A proline in a surface loop is the landmark of this site on an SRPBCC family protein from Alphaproteobacteria. Near it lie two methionines, one on a strand and one on a helix, in a hydrophobic patch bordered by polar and charged residues.

Target sequence: MMVSITKKVAVSDGWAAWQAAYDFGNAHHAFAGVLADCTLEDDVRMVTFTNGMVVKERLIGIDEGRRRIAYAVIDGPFAHHNASFQIRDNGVGGGVMIWTCDILPDEASAMVEPLMQAGIEAFARNLEAVT

Starting minibinder, 76 residues: NNEEDDDGLTPEEKAAKVAAVKKVLVDALGVPEEEADRELAEATKPNPAADKFEGMNPFDARLALLVYQVYPRRKQ

Folding the sequences together gives this model.
Amino acid sequence: MMVSITKKVAVSDGWAAWQAAYDFGNAHHAFAGVLADCTLEDDVRMVTFTNGMVVKERLIGIDEGRRRIAYAVIDGPFAHHNASFQIRDNGVGGGVMIWTCDILPDEASAMVEPLMQAGIEAFARNLEAVT
Amino acid sequence: NNEEDDDGLTPEEKAAKVAAVKKVLVDALGVPEEEADRELAEATKPNPAADKFEGMNPFDARLALLVYQVYPRRKQ
Repeated sequence: MMVSITKKVAVSDGWAAWQAAYDFGNAHHAFAGVLADCTLEDDVRMVTFTNGMVVKERLIGIDEGRRRIAYAVIDGPFAHHNASFQIRDNGVGGGVMIWTCDILPDEASAMVEPLMQAGIEAFARNLEAVT
Repeated sequence: NNEEDDDGLTPEEKAAKVAAVKKVLVDALGVPEEEADRELAEATKPNPAADKFEGMNPFDARLALLVYQVYPRRKQ
């Protein structure tokens, strides 16, 4: 069975948030405290978590008009994984970062959801520190 | 009212997480059930020296790490 996970966080600068998400090969800056390193080879980034966990993620596509980037974990325990980050305007100069993930099997959400929660909090915190 | 352990999770929450991860290990990764039980029992023990994942519950971090340590051996 499949599960879809959505996390949202308000950001005070939607442009800066999009620039951080767009920089696919430097995720360890936007997610500092959760990620310790990020390297990019072709369309696959390898992210290293601060606890040593290593994950490979393939870029699926970038929709600049929608400020949306889609990617997939390709070396995890998933039969299926896709994810996206999207930045939407809040109408007053800031935005909302929307992070969605669809996975099989649904039991893997027990590990993915806490990682996404820590990640989205780190993203918002790191963005505020540089803006 | 479920009382939380010192890591902020109730025993029921921990049991549900362990059960979910066990199904990943056994069903998705092909780990024998007895081995999955041993790995989970060991991985869920508190380890202050290794529990340094900022902003994430140490119990959740230990479960995620276990899965990512195991899957390379089982995906072949």

Every structure and outcome here comes from prediction, so the effects on binding are plausible estimates, none of them measured.

At the start, the binder's third helix lays Ala64, Val67 and Tyr68 across the patch formed by target Met53, Pro77 and Met111. Its first helix rests against target Glu107 and Pro77, while a loop carrying Phe53, Glu54 and Met56 reaches toward target Val34, Asn51 and Leu115.

The first design, A20K+E54K+A64V, outperforms the start in silico and becomes the best design so far. Binder Lys20 adds target Ala110 to its contact with Glu107, and Val64 reaches target Leu115 as well as both methionines. Binder position 54 gives up its salt bridge to target Arg125, and Tyr68 leaves target Gly76. Fuller hydrophobic packing may outweigh these losses, though no swap is tested alone.

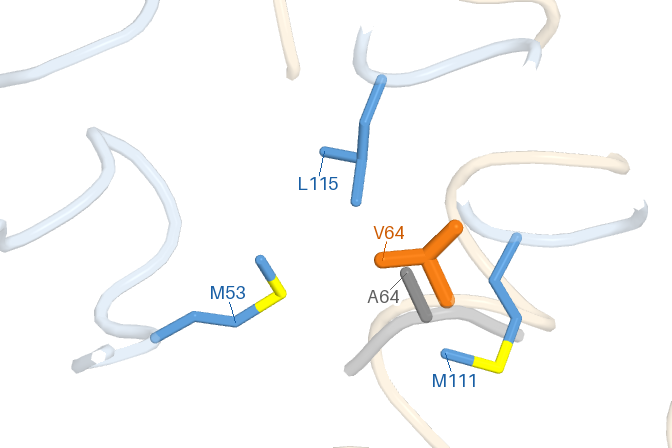
A64V with target Met53, Met111 and Leu115, showing the old side chain in gray, the new one in orange and the target's residues in blue. Each close-up shows one of several predicted models, with close polar atoms joined by dashes; the text counts only contacts that most of the models share.

L65I+Y71W is expected to be a weaker binder than that design and is dropped. Binder Ile65 only grazes target Asn51. Trp71 covers the same target loop as the tyrosine, but its hydrogen bond goes to the backbone of Gly76 instead of Asp75. Binder Phe53 also loses target Val34, so the cost could lie away from either swap.

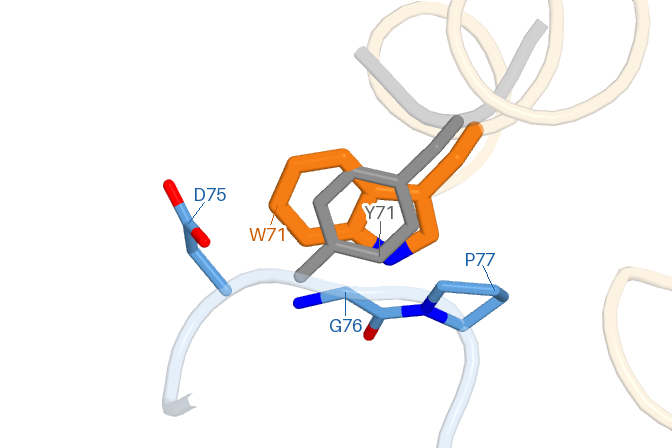
Y71W beside target Asp75, Gly76 and Pro77.

V24N+L29W underperforms badly in silico. Binder Val24 had rested on target Glu107 and Ala108, and Leu29 on target Pro77, but now the binder cannot be placed reliably. A polar amide and a bulky indole in place of two aliphatic groups may disrupt this flank, though there are no dependable new contacts to check.

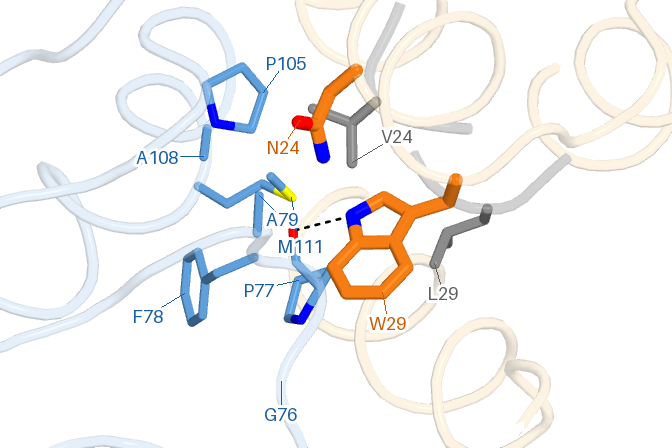
V24N+L29W with target residues including Pro77, Phe78, Ala108 and Met111.

With K23H+F53N+K75H, a much weaker binder is expected. Binder His23 gains a hydrogen bond to target Glu107, and binder position 75 has no lasting contact either way. The likelier cost is at Asn53, which merely brushes target Thr50 and Asn51, whereas the phenylalanine covered Val34, Phe49, Asn51 and Leu115. A small amide is a poor match for that largely oily surface.

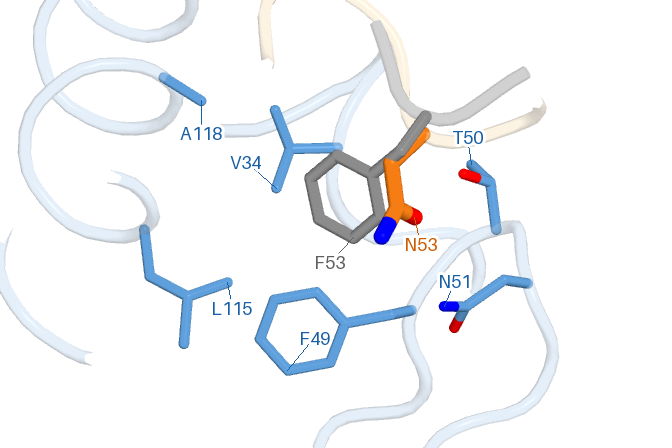
F53N among target Val34, Phe49, Thr50, Asn51 and Leu115.

V64L+V67I+Y71H also underperforms by a wide margin in silico, and its position on the target is uncertain. The two binder valines had shared target Met111, while Tyr71 bonded to the backbone of target Asp75. Enlarging both valines may crowd the helix face, but that cannot be separated from the effect of the histidine.

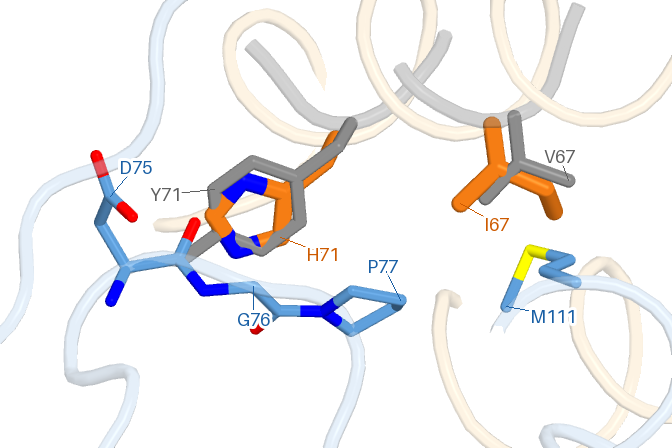
V67I+Y71H with target Asp75, Gly76, Pro77 and Met111.

K23R+V24I+V64A is expected to bind more weakly. Binder Arg23 stays on target Glu107, and Ile24 adds target Pro77. Back at alanine, however, binder position 64 hardly reaches target Met53, Met111 and Leu115, which suggests that valine's two extra methyl groups fill useful space.

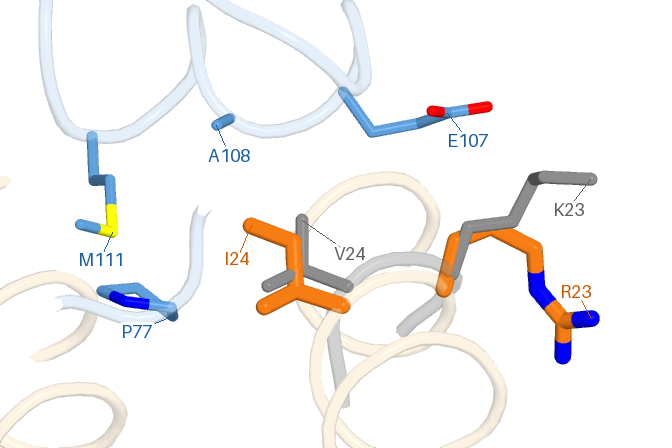
K23R+V24I near target Pro77, Glu107, Ala108 and Met111.

A49G+F53W+Y71F falls far behind the best design so far in silico. Binder Trp53 gains target Thr50 and Met53 but leaves Val34. Phe71 keeps its packing yet has no hydroxyl to bond with target Asp75, and Gly49 gives up a faint contact with target Asn51. Plenty of packing remains, so the contacts do not readily explain a loss this large.

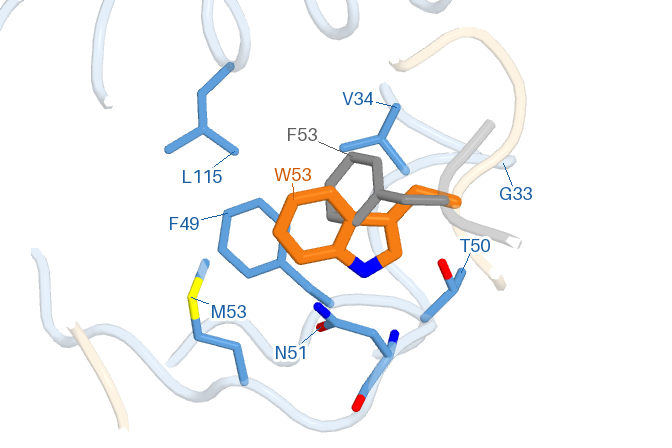
F53W with target Val34, Phe49, Thr50, Asn51, Met53 and Leu115.

For L29M+F53H+Y68W, the expectation is a weaker binder. Binder Met29 keeps target Pro77, but His53 loses target Val34 and Leu115, and Trp68 trades target Met111 for Phe78. Binder Tyr71 also loses its bond to the target backbone. Thinner coverage of the hydrophobic patch is a plausible cause.

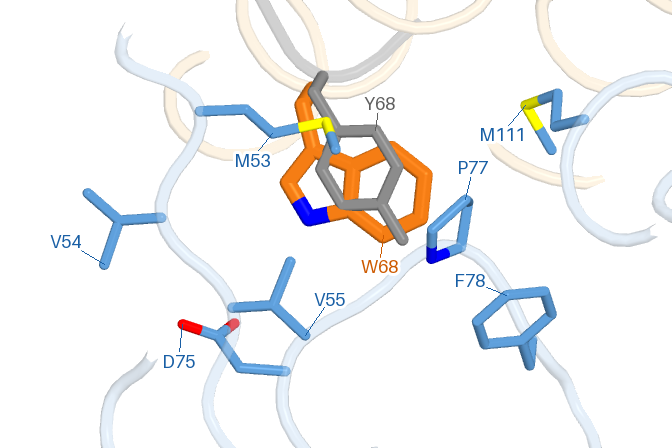
Y68W among target Met53, Val55, Pro77, Phe78 and Met111.

K54E+M56F underperforms heavily in silico. Restoring binder Glu54 does not restore the salt bridge to target Arg125, and the residue only skims target Gly33. At binder position 56, the ring keeps target Leu115 but exchanges Pro114 for Ala118, while Phe53 slips off target Val34. A rigid ring may seat this loop less well than flexible methionine does.

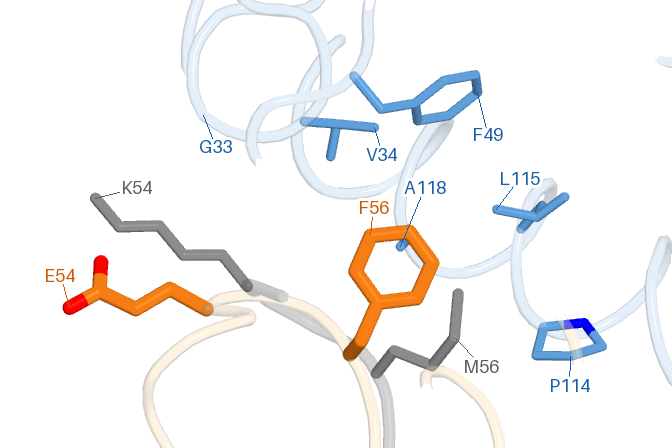
K54E+M56F near target Gly33, Val34, Pro114, Leu115 and Ala118.

D7E+E13Q+F53I is expected to be a stronger binder, and all three swaps join the best design so far. Binder positions 7 and 13 make no lasting target contact before or after. Ile53 keeps target Val34 and Asn51 while releasing Phe49 and Leu115. Its neighbors gain hydrogen bonds involving the backbone, Lys52 with target Thr50 and Lys54 with target Gly33. The smaller, branched side chain may let the loop settle closer, although the other swaps could contribute.

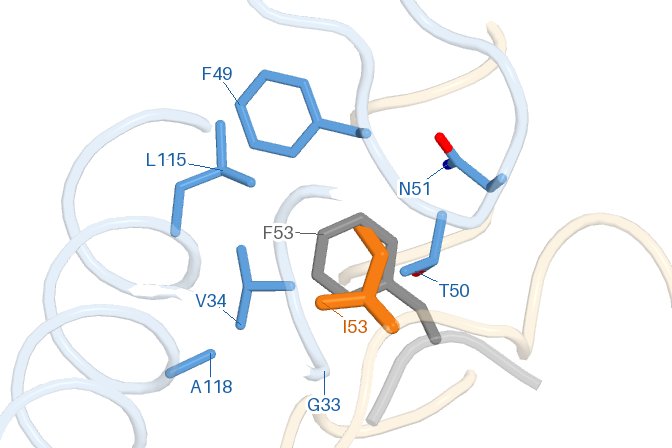
F53I with target Gly33, Val34, Phe49, Thr50, Asn51 and Leu115.

L65V+Y68K+Y71L greatly underperforms the updated design in silico and yields no trustworthy arrangement of the complex. Binder Leu65 had been marginal, but Tyr68 had covered target Met53, Val55, Gly76 and Pro77, with Tyr71 alongside on the same target loop. Placing a charged lysine over that nonpolar surface is the chief suspect on chemical grounds.

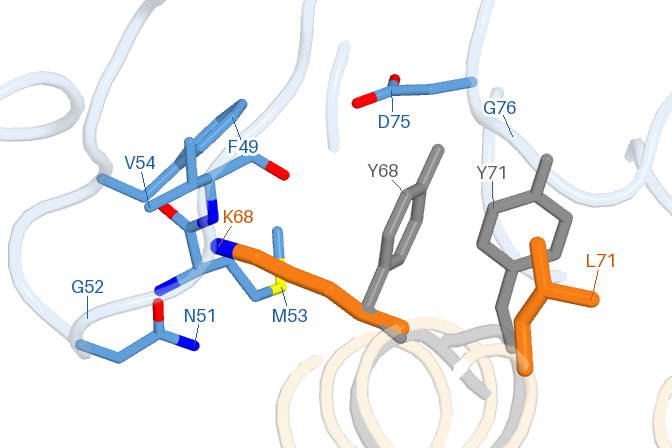
Y68K+Y71L, with the variant laid onto the earlier design's pose, near target Met53, Val54, Asp75 and Gly76.

V24W+Y68W+Y71L performs about level with the best design so far in silico and is not kept. Binder Trp24 bonds to the backbone of target Pro77 and adds Phe78, Pro105 and Met111. Trp68 spreads onto target Val54, Asp75 and Met111, and Lys20 bonds to target Ser109, while Leu71 loses target Asp75. The broader footprint brings no net predicted gain.

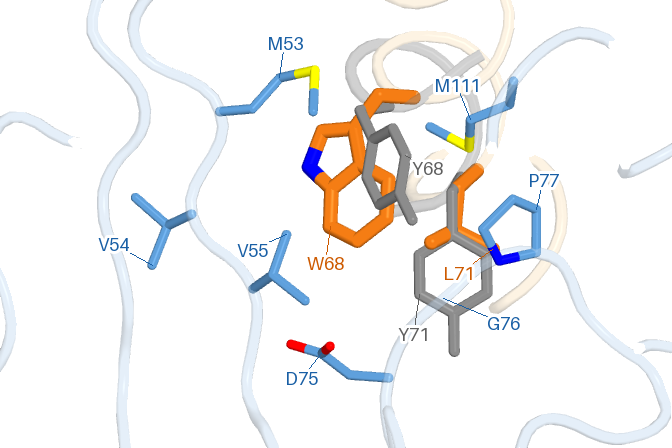
Y68W+Y71L with target Met53, Val55, Asp75, Gly76, Pro77 and Met111.

A49Y+Y71L likewise leaves predicted binding essentially unchanged and is set aside. Binder Tyr49 loses the alanine's light touch on target Asn51, and Leu71 again holds target Gly76 and Pro77 without Asp75. In this background, binder position 71 appears able to do without an aromatic ring.

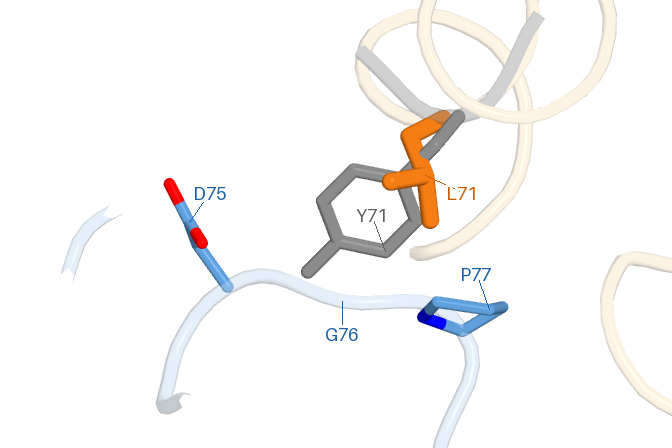
Y71L beside target Asp75, Gly76 and Pro77.

L65Y+P72A outperforms the best design so far in silico, and both swaps carry forward. Where binder Leu65 scarcely met target Asn51 and Met53, Tyr65 lies against Asn51, offering a flat ring to the polar rim. Binder position 72 stays off the target, but removing a proline may steady the third helix. Either effect could account for the gain, which comes despite Tyr71 losing target Pro77.

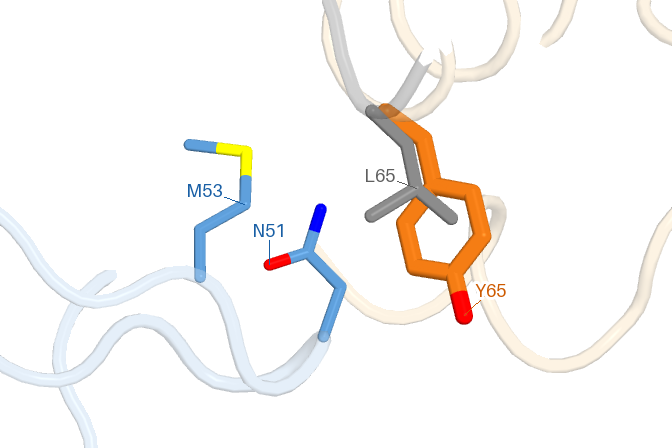
L65Y next to target Asn51 and Met53.

A49Q+I53L+M56W is expected to give a weaker binder. Binder Gln49 gains a bond to the backbone of target Asn51, Leu53 trades target Val34 for Phe49, and Trp56 leaves target Pro114 for Phe49 and Ala118. Meanwhile, binder Lys54 loses its backbone bond to target Gly33, and Lys52 its packing against target Thr50. The new side-chain contacts seem to come at the expense of the loop's close fit.

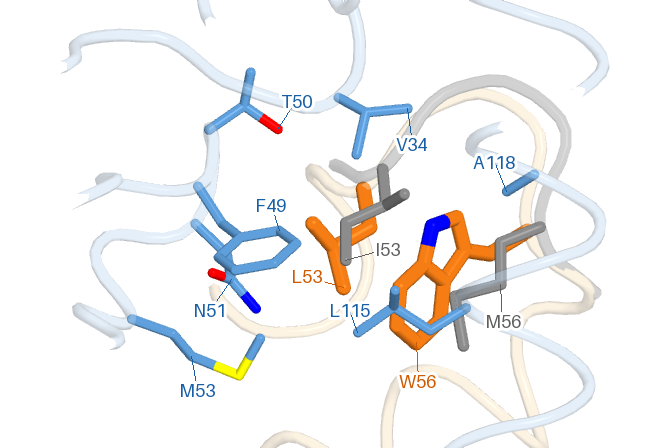
I53L+M56W among target Val34, Phe49, Asn51, Leu115 and Ala118.

I53Y+V64A+Y71W underperforms in silico. Binder Tyr53 shifts from target Val34 to Thr50, and Lys52 loses its hold on that threonine. Ala64 again falls short of the hydrophobic patch, while Trp71 reproduces the tyrosine's contacts. A new bond from binder Tyr68 to the backbone of target Val54 apparently cannot offset the losses.

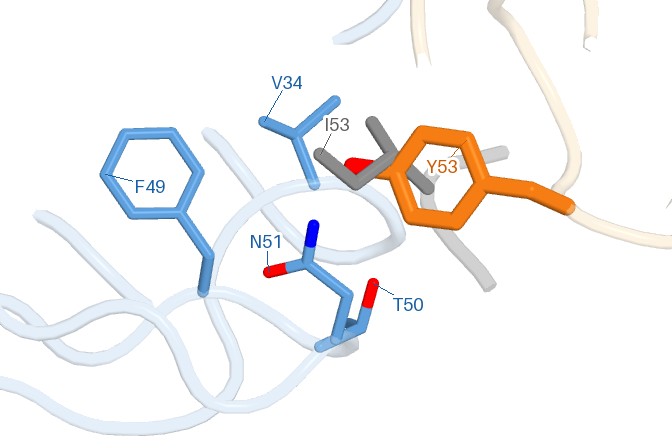
I53Y, with the old binder laid onto the new pose, beside target Val34, Phe49, Thr50 and Asn51.

V21F+A50L+I53Y is expected to be a far weaker binder. Binder Phe21 gains packing on target Ala110 and Met111, but Leu50 finds no stable partner and Tyr53 makes only glancing contacts. Binder Val24 leaves target Pro77, and Lys52 again loses its bond to target Thr50. Both Tyr53 designs share these losses, hinting that the ring unsettles the fit seen with isoleucine.

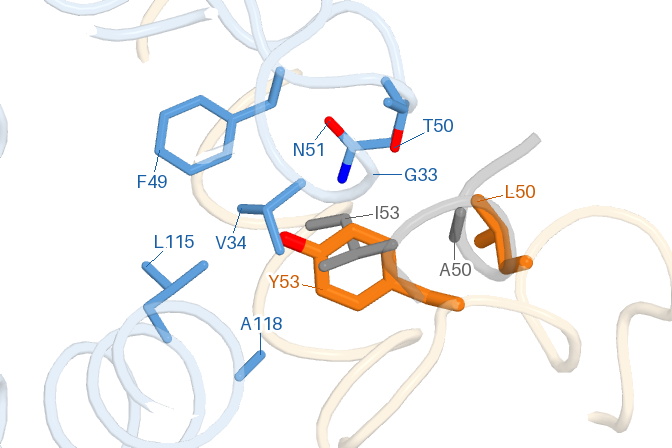
A50L+I53Y with target Gly33, Val34, Phe49, Thr50, Asn51 and Leu115.

D60Y+Y68F trails the best design so far in silico. Binder Tyr60 meets target Pro114 just as the aspartate did. Phe68 keeps target Met53, Val55 and Pro77 but loses Met111, and Val24 leaves target Pro77, although Tyr71 gains that proline and a bond to Asp75. The Tyr68 hydroxyl may help position its ring, or the cost may lie in replacing Asp60.

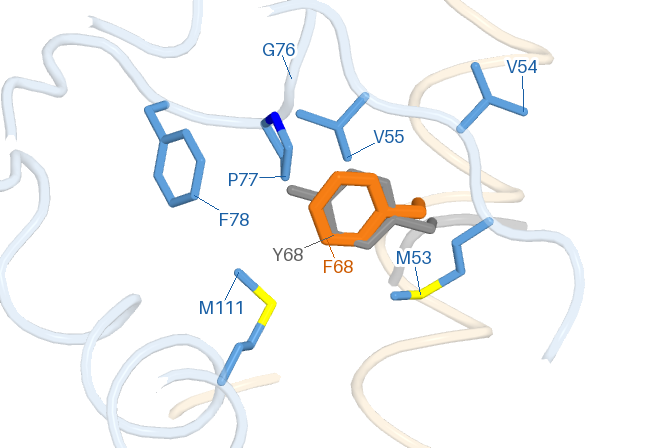
Y68F among target Met53, Val55, Pro77 and Met111.

A49M+D60N+Y65F is expected to bind more weakly and is not adopted. Binder Met49 and Phe65 both lie against target Asn51, and Asn60 stays on target Pro114. Elsewhere, binder Val24 loses target Pro77 and Lys52 stops packing against target Thr50, while Tyr71 and Lys75 gain contacts with target Asp75. These mixed changes offer no clear explanation.

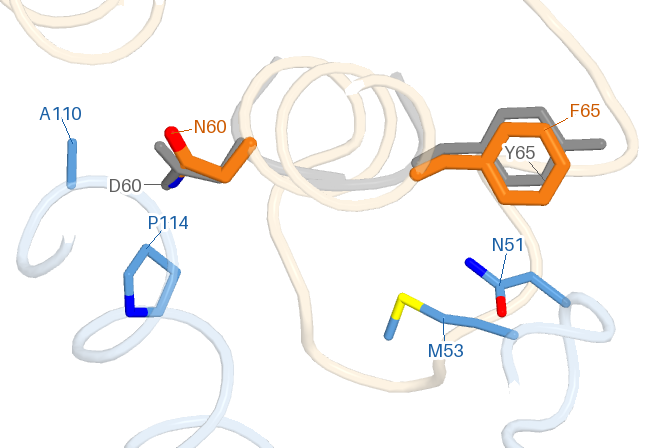
D60N+Y65F with target Asn51, Met53, Ala110 and Pro114.

The best design overall is D7E+E13Q+A20K+F53I+E54K+A64V+L65Y+P72A. It is expected to be a much stronger binder than the start, and its interface is predicted with confidence.

Final sequence: NNEEDDEGLTPEQKAAKVAKVKKVLVDALGVPEEEADRELAEATKPNPAADKIKGMNPFDARLVYLVYQVYARRKQ

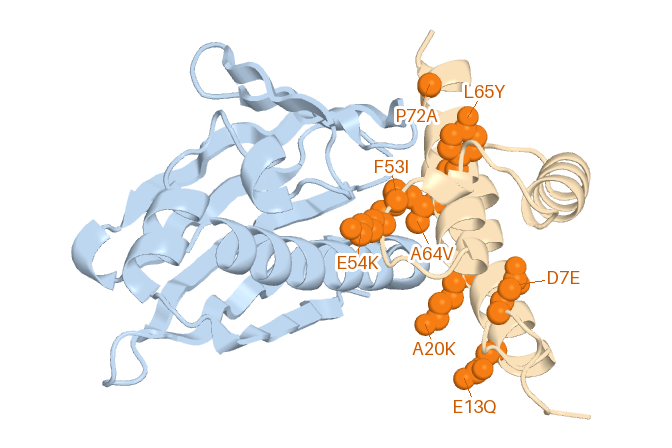
The whole final complex, with the target in pale blue, the binder in pale orange and side chains that differ from the start as orange spheres.

The predictions favor a hydrophobic helix face over target Met53, Pro77 and Met111, though swaps always come in groups and each preference is an inference. Valine suits binder position 64, where alanine falls short, and Val67 and Tyr68 complete the core. Tyr65 and Tyr71 meet the polar rim, with leucine apparently tolerated at 71. On one flank, binder Lys20 and Lys23 lie against target Glu107, and nonpolar Val24 and Leu29 cover target Pro77. Tryptophans at binder positions 24 and 68 can be accommodated, without predicted benefit.

On the other flank, the predictions favor a closely seated binder loop, with Ile53 on target Val34 and Asn51, backbone hydrogen bonds to target Gly33 and Thr50, and flexible Met56 on target Pro114 and Leu115. Nearby binder Asp60 is worth keeping, since both designs that replace it underperform. Binder Lys54 ends up close to the like charge of target Arg125, so its backbone bond is a better model to follow than its charge. The designs that fare worse in silico argue against rings at binder positions 53 and 56, asparagine at 24 or 53, lysine at 68, and enlarging 64 and 67 together.